Engineer: This site on an EthD domain-containing protein from Xanthomonadales mixes greasy side chains with acidic ones, across helices and strands. How does a nanobody cover the first kind without stranding the second away from water?

The target: MIRLNILYPNTPGTRFDIDYYLATHMPMAKRLFGDVLKEVTLEYGMAGVEPGSPPAYIMSCHMRFESIEAFMDAWSQIGEQLGGDIPNYTDAAPLIQFSRIVPFD

The starting nanobody, numbered sequentially rather than by an antibody scheme: QVQLQESGGGLVQAGGSLRLSCAASGTIASIDTSGWYRQAPGKEREFVATILNGGEIYYADSVKGRFTISRDNAKNTVYLQMNSLKPEDTAVYYCAVHDLRRLKANYWGQGTQVTVSS

Co-folded model of the target and the binder:
């Protein structure tokens, strides 16, 4: 099991249309990935920990897949449509990584 | 902006080997995240192999142990060494470059035919 982490930095002046993201982009992502996408967690930035500071990230998206292979296979078919939709909700440059899920009791 | 050209396909007998090459040109800075895909007649395109930007390599189960992906960043070229070929490997093989840094579109070559006779 792996997770794709997509973090949208809260750089001053960044546009992020959360209504479009939740109503259009993310439902499209779930539809296009289908059963390849096992789980999605979205986190909307609340605040930074420094006094009065804004959150470091506007939005964080965490998508779970069985494997890198499963993600790459799906992305090869749907990435143009899904990635091409990004300008419709943000001009942020997301920080992106693959993560191994580490069990912890 | 990115042009990908596959070469090295052809007709080979079962058990044989072929080496595919994919040369990238145009406005690309790097082919660090790239891969190979294939499409047999009447079937959807399927994943074969990828190299991620950090150098991690992944294969489809159907080719593990027989195929090897590699790249030469100085030449902007990715390779697929195909050994122990089977008739089931017959397909058009496509090179792809994946711009995962911004979840941008994938870039595709025009494909090279690989035919494995029994």
């Amino acid at each position: 099991m792996i997770r794709l982490n997509i973090l949208y930095p809260n750089t001053p002046g960044t546009r992020f249309d959360i209504d479009y993201y939740l109503a259009t982009h993310m439902p499209m992502a779930k539809r296009l990935f289908g059963d390849v996408l096992k789980e999605v967690t979205l986190e909307y930035g609340m605040a930074g920990v420094e006094p009065g500071s804004p959150p470091a990230y506007i939005m964080s998206c965490h998508m779970r897949f069985e494997s890198i292979e499963a993600f790459m296979d799906a992305w090869s078919q749907i990435g143009e449509q899904l990635g091409g939709d990004i300008p419709n909700y943000t001009d942020a440059a997301p920080l992106i990584q693959f993560s191994r899920i580490v069990p912890f009791d | 902006q990115v042009q990908l050209q596959e070469s090295g396909g052809g007709l080979v007998q079962a058990g044989g080997s072929l080496r595919l090459s994919c040369a990238a040109s145009g406005t690309i800075a790097s082919i660090d995240t790239s891969g190979w895909y294939r499409q047999a007649p009447g079937k959807e395109r399927e994943f074969v192999a990828t190299i991620l930007n950090g150098g991690e390599i992944y294969y489809a189960d159907s080719v593990k142990g027989r195929f090897t992906i590699s790249r030469d960043n100085a030449k902007n070229t990715v390779y697929l060494q195909m050994n122990s070929l089977k008739p089931e490997d017959t397909a058009v093989y496509y090179c792809a470059v994946h711009d995962l840094r911004r979840l941008k579109a994938n870039y595709w070559g025009q494909g090279t035919q690989v035919t494995v006779s029994s």

Analyst: Every structure and outcome here is a computed prediction, not a measurement. Initially, the binder's framework and CDR2 lie along the target's helical stretch from I68 to Q77, while CDR3 reaches target I6, W75, I96 and F98.

Engineer: Do S34P, R102T, K104R and N106Q make a better predicted binder?

Analyst: Yes, and this design becomes the current lead. R104 rests on target I86, where lysine only grazed target W75. Q106 keeps the hydrogen bond to that tryptophan's backbone, trading a second one for contact with target G79. P34 and T102 touch little, and some CDR3 packing disappears, so no single mutation earns the credit.

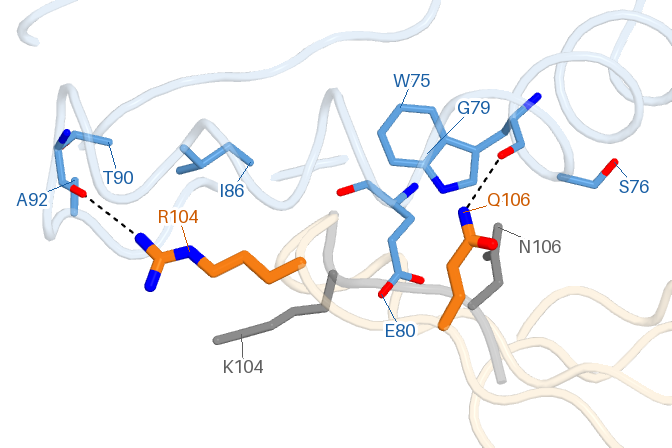
N106Q and K104R near target W75, G79 and I86, with old side chains gray, new ones orange and target residues blue. Throughout, dashed lines are the polar contacts of just the one model drawn; the text goes by what most predictions agree on, which may be fewer bonds.

Engineer: Is a design with Y58R, Y59K and R101Y predicted to bind less well than the current lead?

Analyst: Yes, far less well. R58 keeps the tyrosine's contacts with target I68 and E69 and adds a salt bridge to the latter, while the other two stay peripheral. The contacts don't explain the drop.

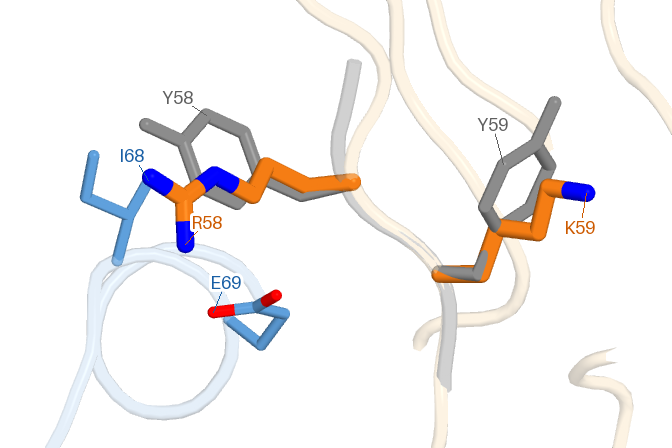
Y58R and Y59K beside target I68 and E69.

Engineer: What is expected from L52I, T102R and L103N?

Analyst: Probably much weaker binding, with no reliable pose. In the current lead, L52 touches target F98 and L103 nestles among target I6, W75 and I96. A polar asparagine plausibly suits that greasy pocket poorly.

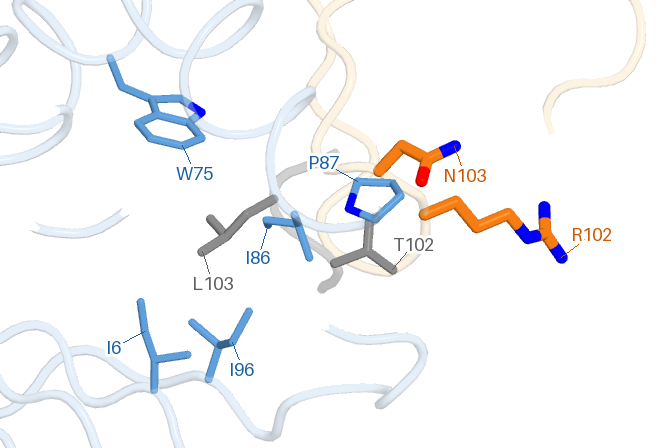
L103N and T102R overlaid on the earlier pose, near target I6, W75, I86 and I96.

Engineer: Do Y58G, Y59N, L100M and L103M improve predicted binding?

Analyst: No, they weaken it. M103 preserves leucine's contacts, but M100 shifts from target M72 and F98 to F71 and W75. Glycine gives up Y58's packing on target I68 and E69, which may outweigh gains such as N59's backbone hydrogen bond to that glutamate.

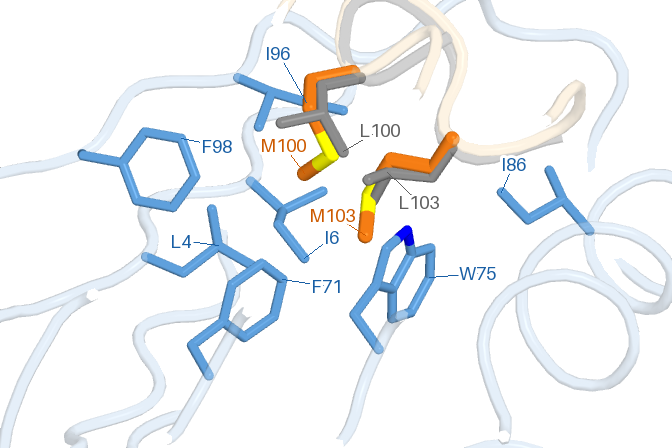
L103M and L100M among target I6, F71, W75, I96 and F98.

Engineer: Does the T33V and L100Q design bind less well in the model?

Analyst: Yes, by a wide margin, and its placement is uncertain. T33 only brushes target M72, whereas L100 lies against target M72 and F98. Burying an amide there could be costly.

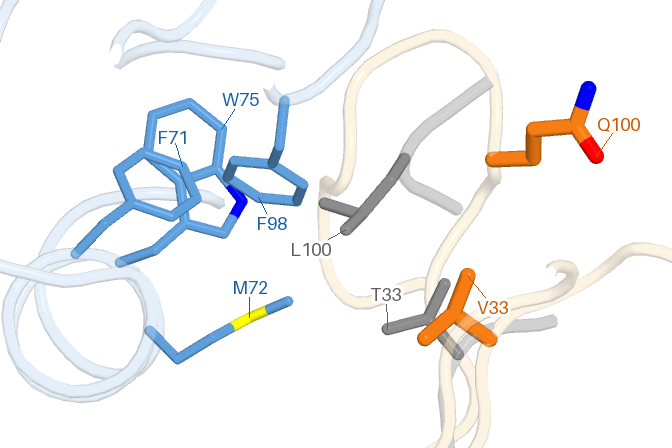
L100Q and T33V near target F71, M72, W75 and F98.

Engineer: What is the forecast for T50L, L100Q, R101K and L103F?

Analyst: Probably greatly diminished binding, without a dependable pose. T50 and R101 have only marginal contacts to lose. Replacing both leucines may disturb CDR3's hydrophobic packing.

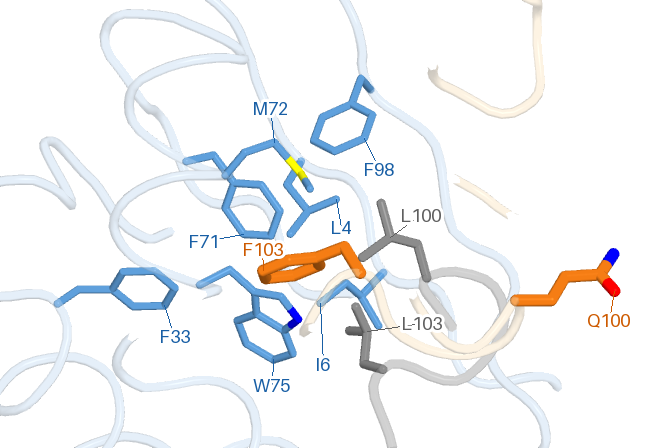
L103F and L100Q superimposed on the earlier pose, near target I6, F71, W75 and F98.

Engineer: Do T50D and L103F make a better predicted binder?

Analyst: No, a far worse one, again with no trustworthy pose. Aspartate brings charge beside target M72, and phenylalanine may be too bulky for leucine's pocket. Either could be responsible.

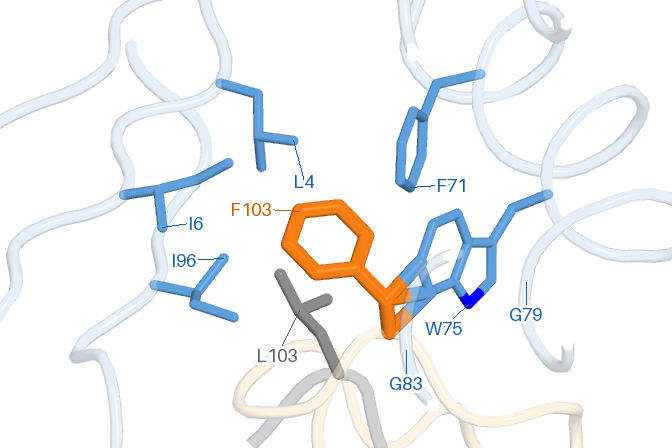
L103F near target I6, F71, W75 and I96.

Engineer: Is the G55D and H98F design expected to bind less well than the current lead?

Analyst: No, better, and both mutations carry forward. Binder F98 keeps histidine's contacts with target M72 and S76 and adds W75, while Q106 reaches target E80. A nonpolar ring plausibly suits the methionine and tryptophan, although D55, which makes no lasting contact, may contribute.

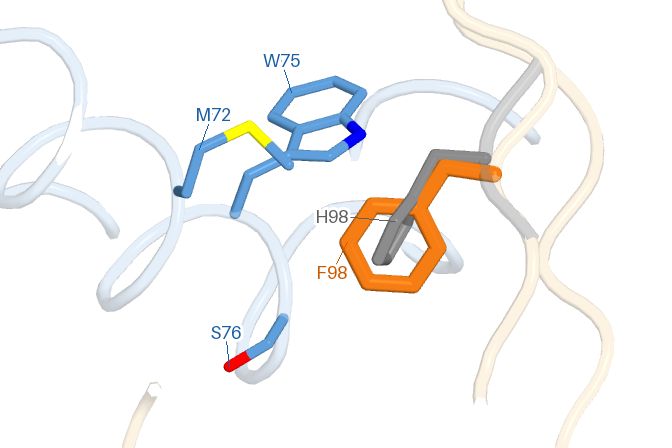
H98F against target M72, W75 and S76.

Engineer: What should we expect from F98Y, L103I and Q106D?

Analyst: Probably much poorer binding, and no pose is convincing. These add a hydroxyl near target M72, alter the branching in the target's I6 pocket, and put an acid near target E80. Each might hurt.

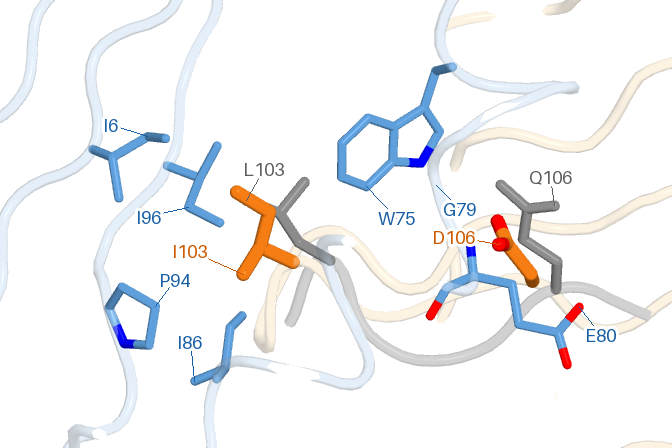
L103I and Q106D near target I6, W75, E80 and I96.

Engineer: Do T50D, Y59W and Q106Y help predicted binding?

Analyst: No, it falls sharply, leaving the pose unresolved. T50 now sits against target M72, where charge seems unsuitable, and tyrosine may disrupt Q106's hydrogen bond to the target backbone. Y59 has little contact to lose.

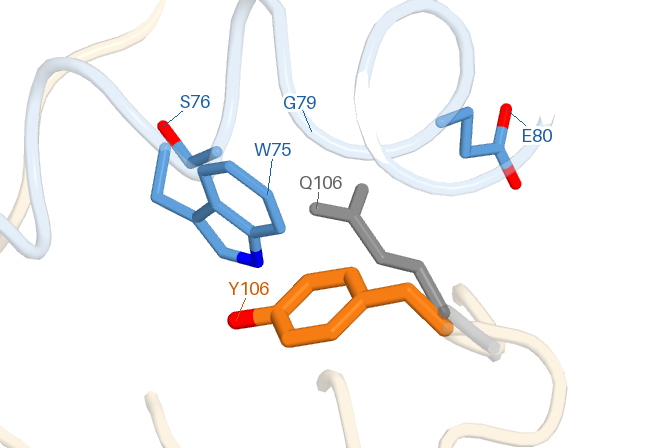
Q106Y placed on the earlier pose, beside target W75, S76, G79 and E80.

Engineer: Do T50V, Y59L, L100I and T102L lower the predicted affinity?

Analyst: Yes, greatly. V50 still meets target M72, I100 still meets target F98, and the new leucines stay peripheral. Q106 loses its packing on target G79 and E80, but that hardly explains so large a drop.

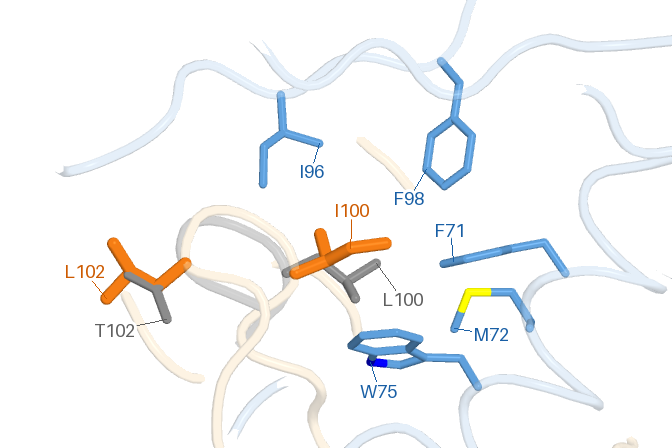
L100I and T102L near target M72, W75, I96 and F98.

Engineer: What is the expected outcome of I31S, N53G, I57T and Q106N?

Analyst: Probably unchanged binding, so the current lead stays. The first three lie off the interface. N106 loses the hydrogen bond to target W75 while L100 gains target F71, suggesting that the bond is dispensable or compensated.

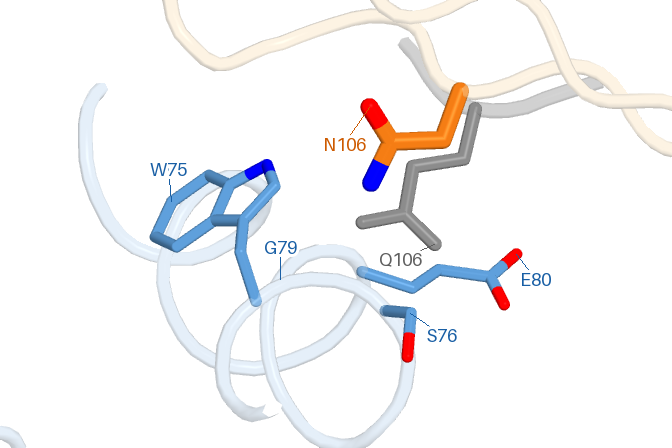
Q106N beside target W75, S76, G79 and E80.

Engineer: Do I31K, E56L and I57T make a better predicted binder?

Analyst: Yes, and this is the new current lead. None of these positions touches the target steadily, before or after, so contacts can't account for the gain. Loop shape or overall charge might.

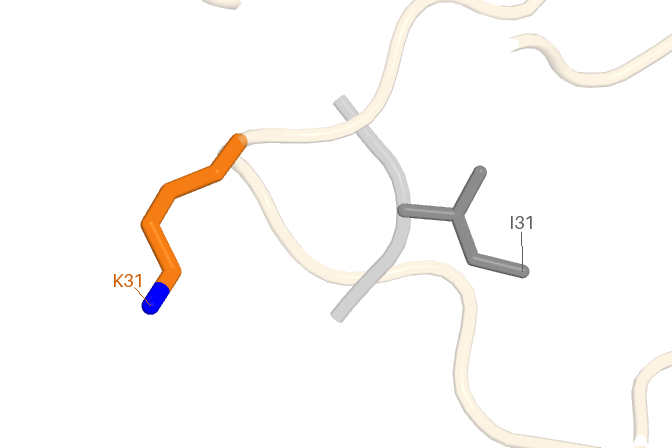
I31K with the old binder overlaid on the new pose, and no target residue close enough to draw.

Engineer: Is a design with D55G, R104K and A105G modelled as binding less well?

Analyst: Yes, less well. K104 retains arginine's contacts with target I86 and P87, and the other positions make no steady ones. Added glycines might loosen the loops, but the contacts show no cause.

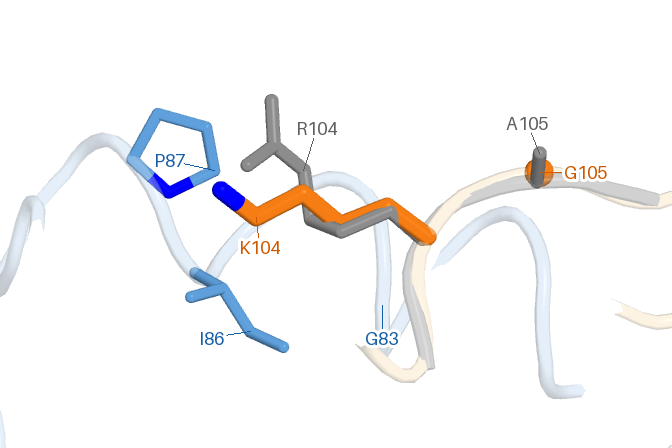
R104K and A105G near target G83, I86 and P87.

Engineer: What is predicted for L52D, Y58D and L103D?

Analyst: Probably far weaker binding, with no credible pose. Acids replace side chains covering target I68, F98 and the I6 pocket. Burying them should be costly, and D58 may repel target E69.

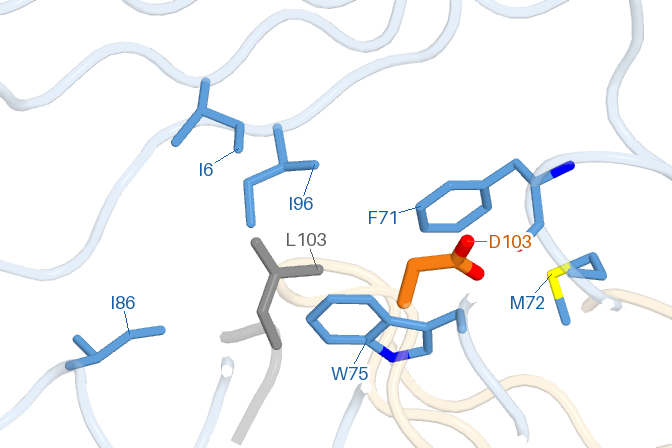
L103D overlaid on the earlier pose, among target I6, W75, I86 and I96.

Engineer: Do L100R and R104Y strengthen predicted binding?

Analyst: No, they weaken it greatly. Binder R100 abandons target F98, and Y104 moves from target I86 and P87 to G83 and G84. L103 also slips off target I6 and I96, suggesting that CDR3 loses its seating.

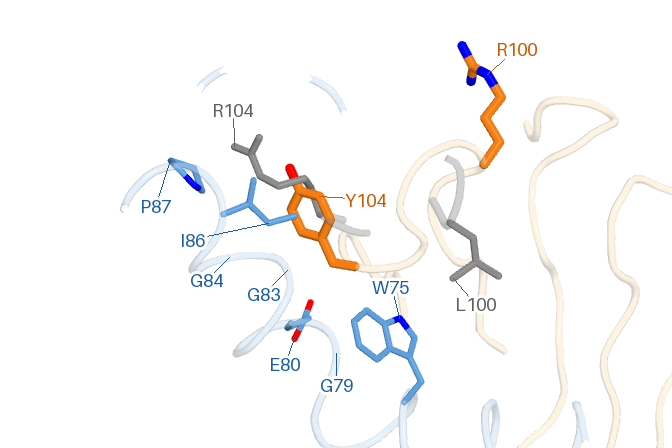
R104Y and L100R near target W75, G83, G84, I86 and P87.

Engineer: Is a design with K31D, G54N, R104K and Q106S expected to trail the current lead?

Analyst: Yes, it binds less well in the model. K104 holds target I86 but loses P87, and the short S106 gives up target W75, G79 and E80. Those losses may matter, though D31 and N54, both off the interface, can't be excluded.

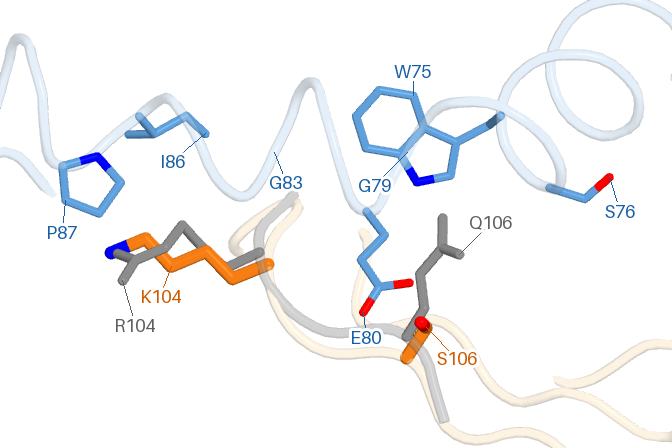
R104K and Q106S near target W75, G79, E80, I86 and P87.

Engineer: What is the likely outcome of Y59F, F98K and T102H?

Analyst: Probably much diminished binding. K98 keeps target W75 but loses M72 and S76, and R104 and Q106 shed packing too. F59 and H102 remain marginal, so swapping the ring for a charge is the likeliest cause.

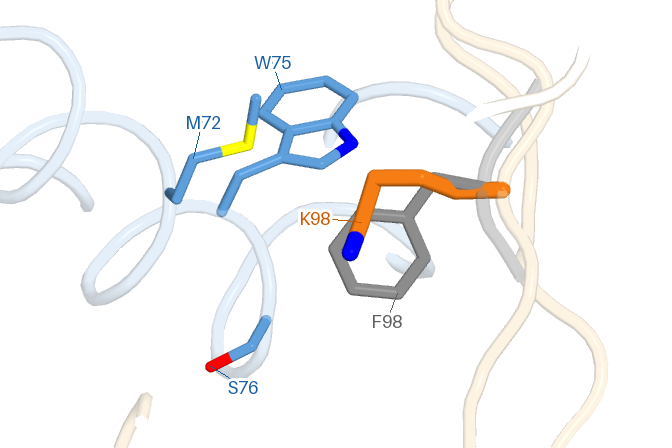
F98K beside target M72, W75 and S76.

Engineer: Do T50Q, Y59D, L100D and L103G yield a better predicted binder?

Analyst: No, a far worse one that cannot be placed reliably. Glycine would leave the target's I6 pocket empty, aspartate would face target F98, and glutamine might crowd target M72.

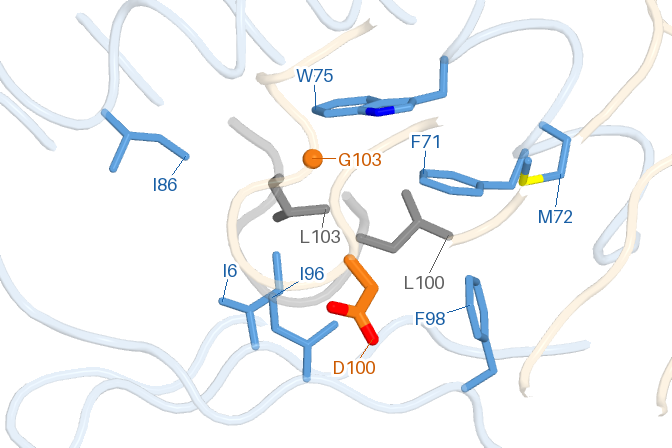
L103G and L100D superimposed on the earlier pose, near target I6, W75, I96 and F98.

Engineer: Which design is best overall?

Analyst: The one carrying I31K, S34P, G55D, E56L, I57T, H98F, R102T, K104R and N106Q. It has a confidently modelled interface and is predicted to bind far better than the start.

Its sequence: QVQLQESGGGLVQAGGSLRLSCAASGTIASKDTPGWYRQAPGKEREFVATILNGDLTYYADSVKGRFTISRDNAKNTVYLQMNSLKPEDTAVYYCAVFDLRTLRAQYWGQGTQVTVSS

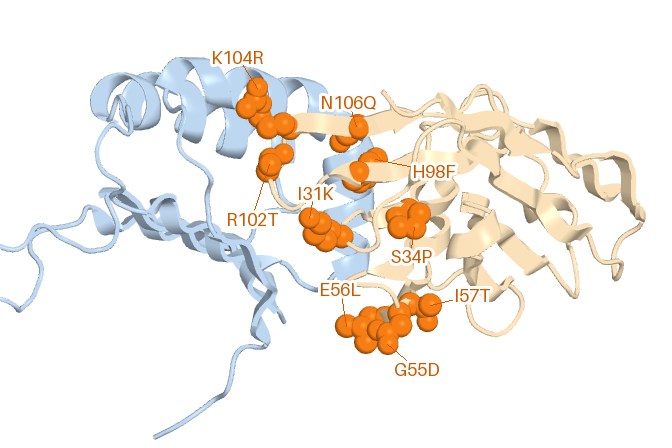
The final complex, with the target pale blue, the binder pale orange and side chains that differ from the start as orange spheres.

Engineer: So what does this target want?

Analyst: The predictions favor closely fitted nonpolar side chains in CDR3: phenylalanine at binder position 98 against target M72 and W75, leucine at 100 on target F98, and leucine at 103 among target I6, W75 and I96. At the edge, they favor R104 over target I86 and P87, and an amide at 106, though glutamine is not essential.

In CDR2, they favor keeping the small T50 on target M72, with L52 and Y58 covering target I68. Framework Y37, R45, F47 and W108 line the target's helix throughout, but are never varied.

They argue against charged or polar groups at the hydrophobic positions, and against assuming that any greasy residue can replace leucine. Every design altering L100 or L103 fares worse, although always with other mutations alongside.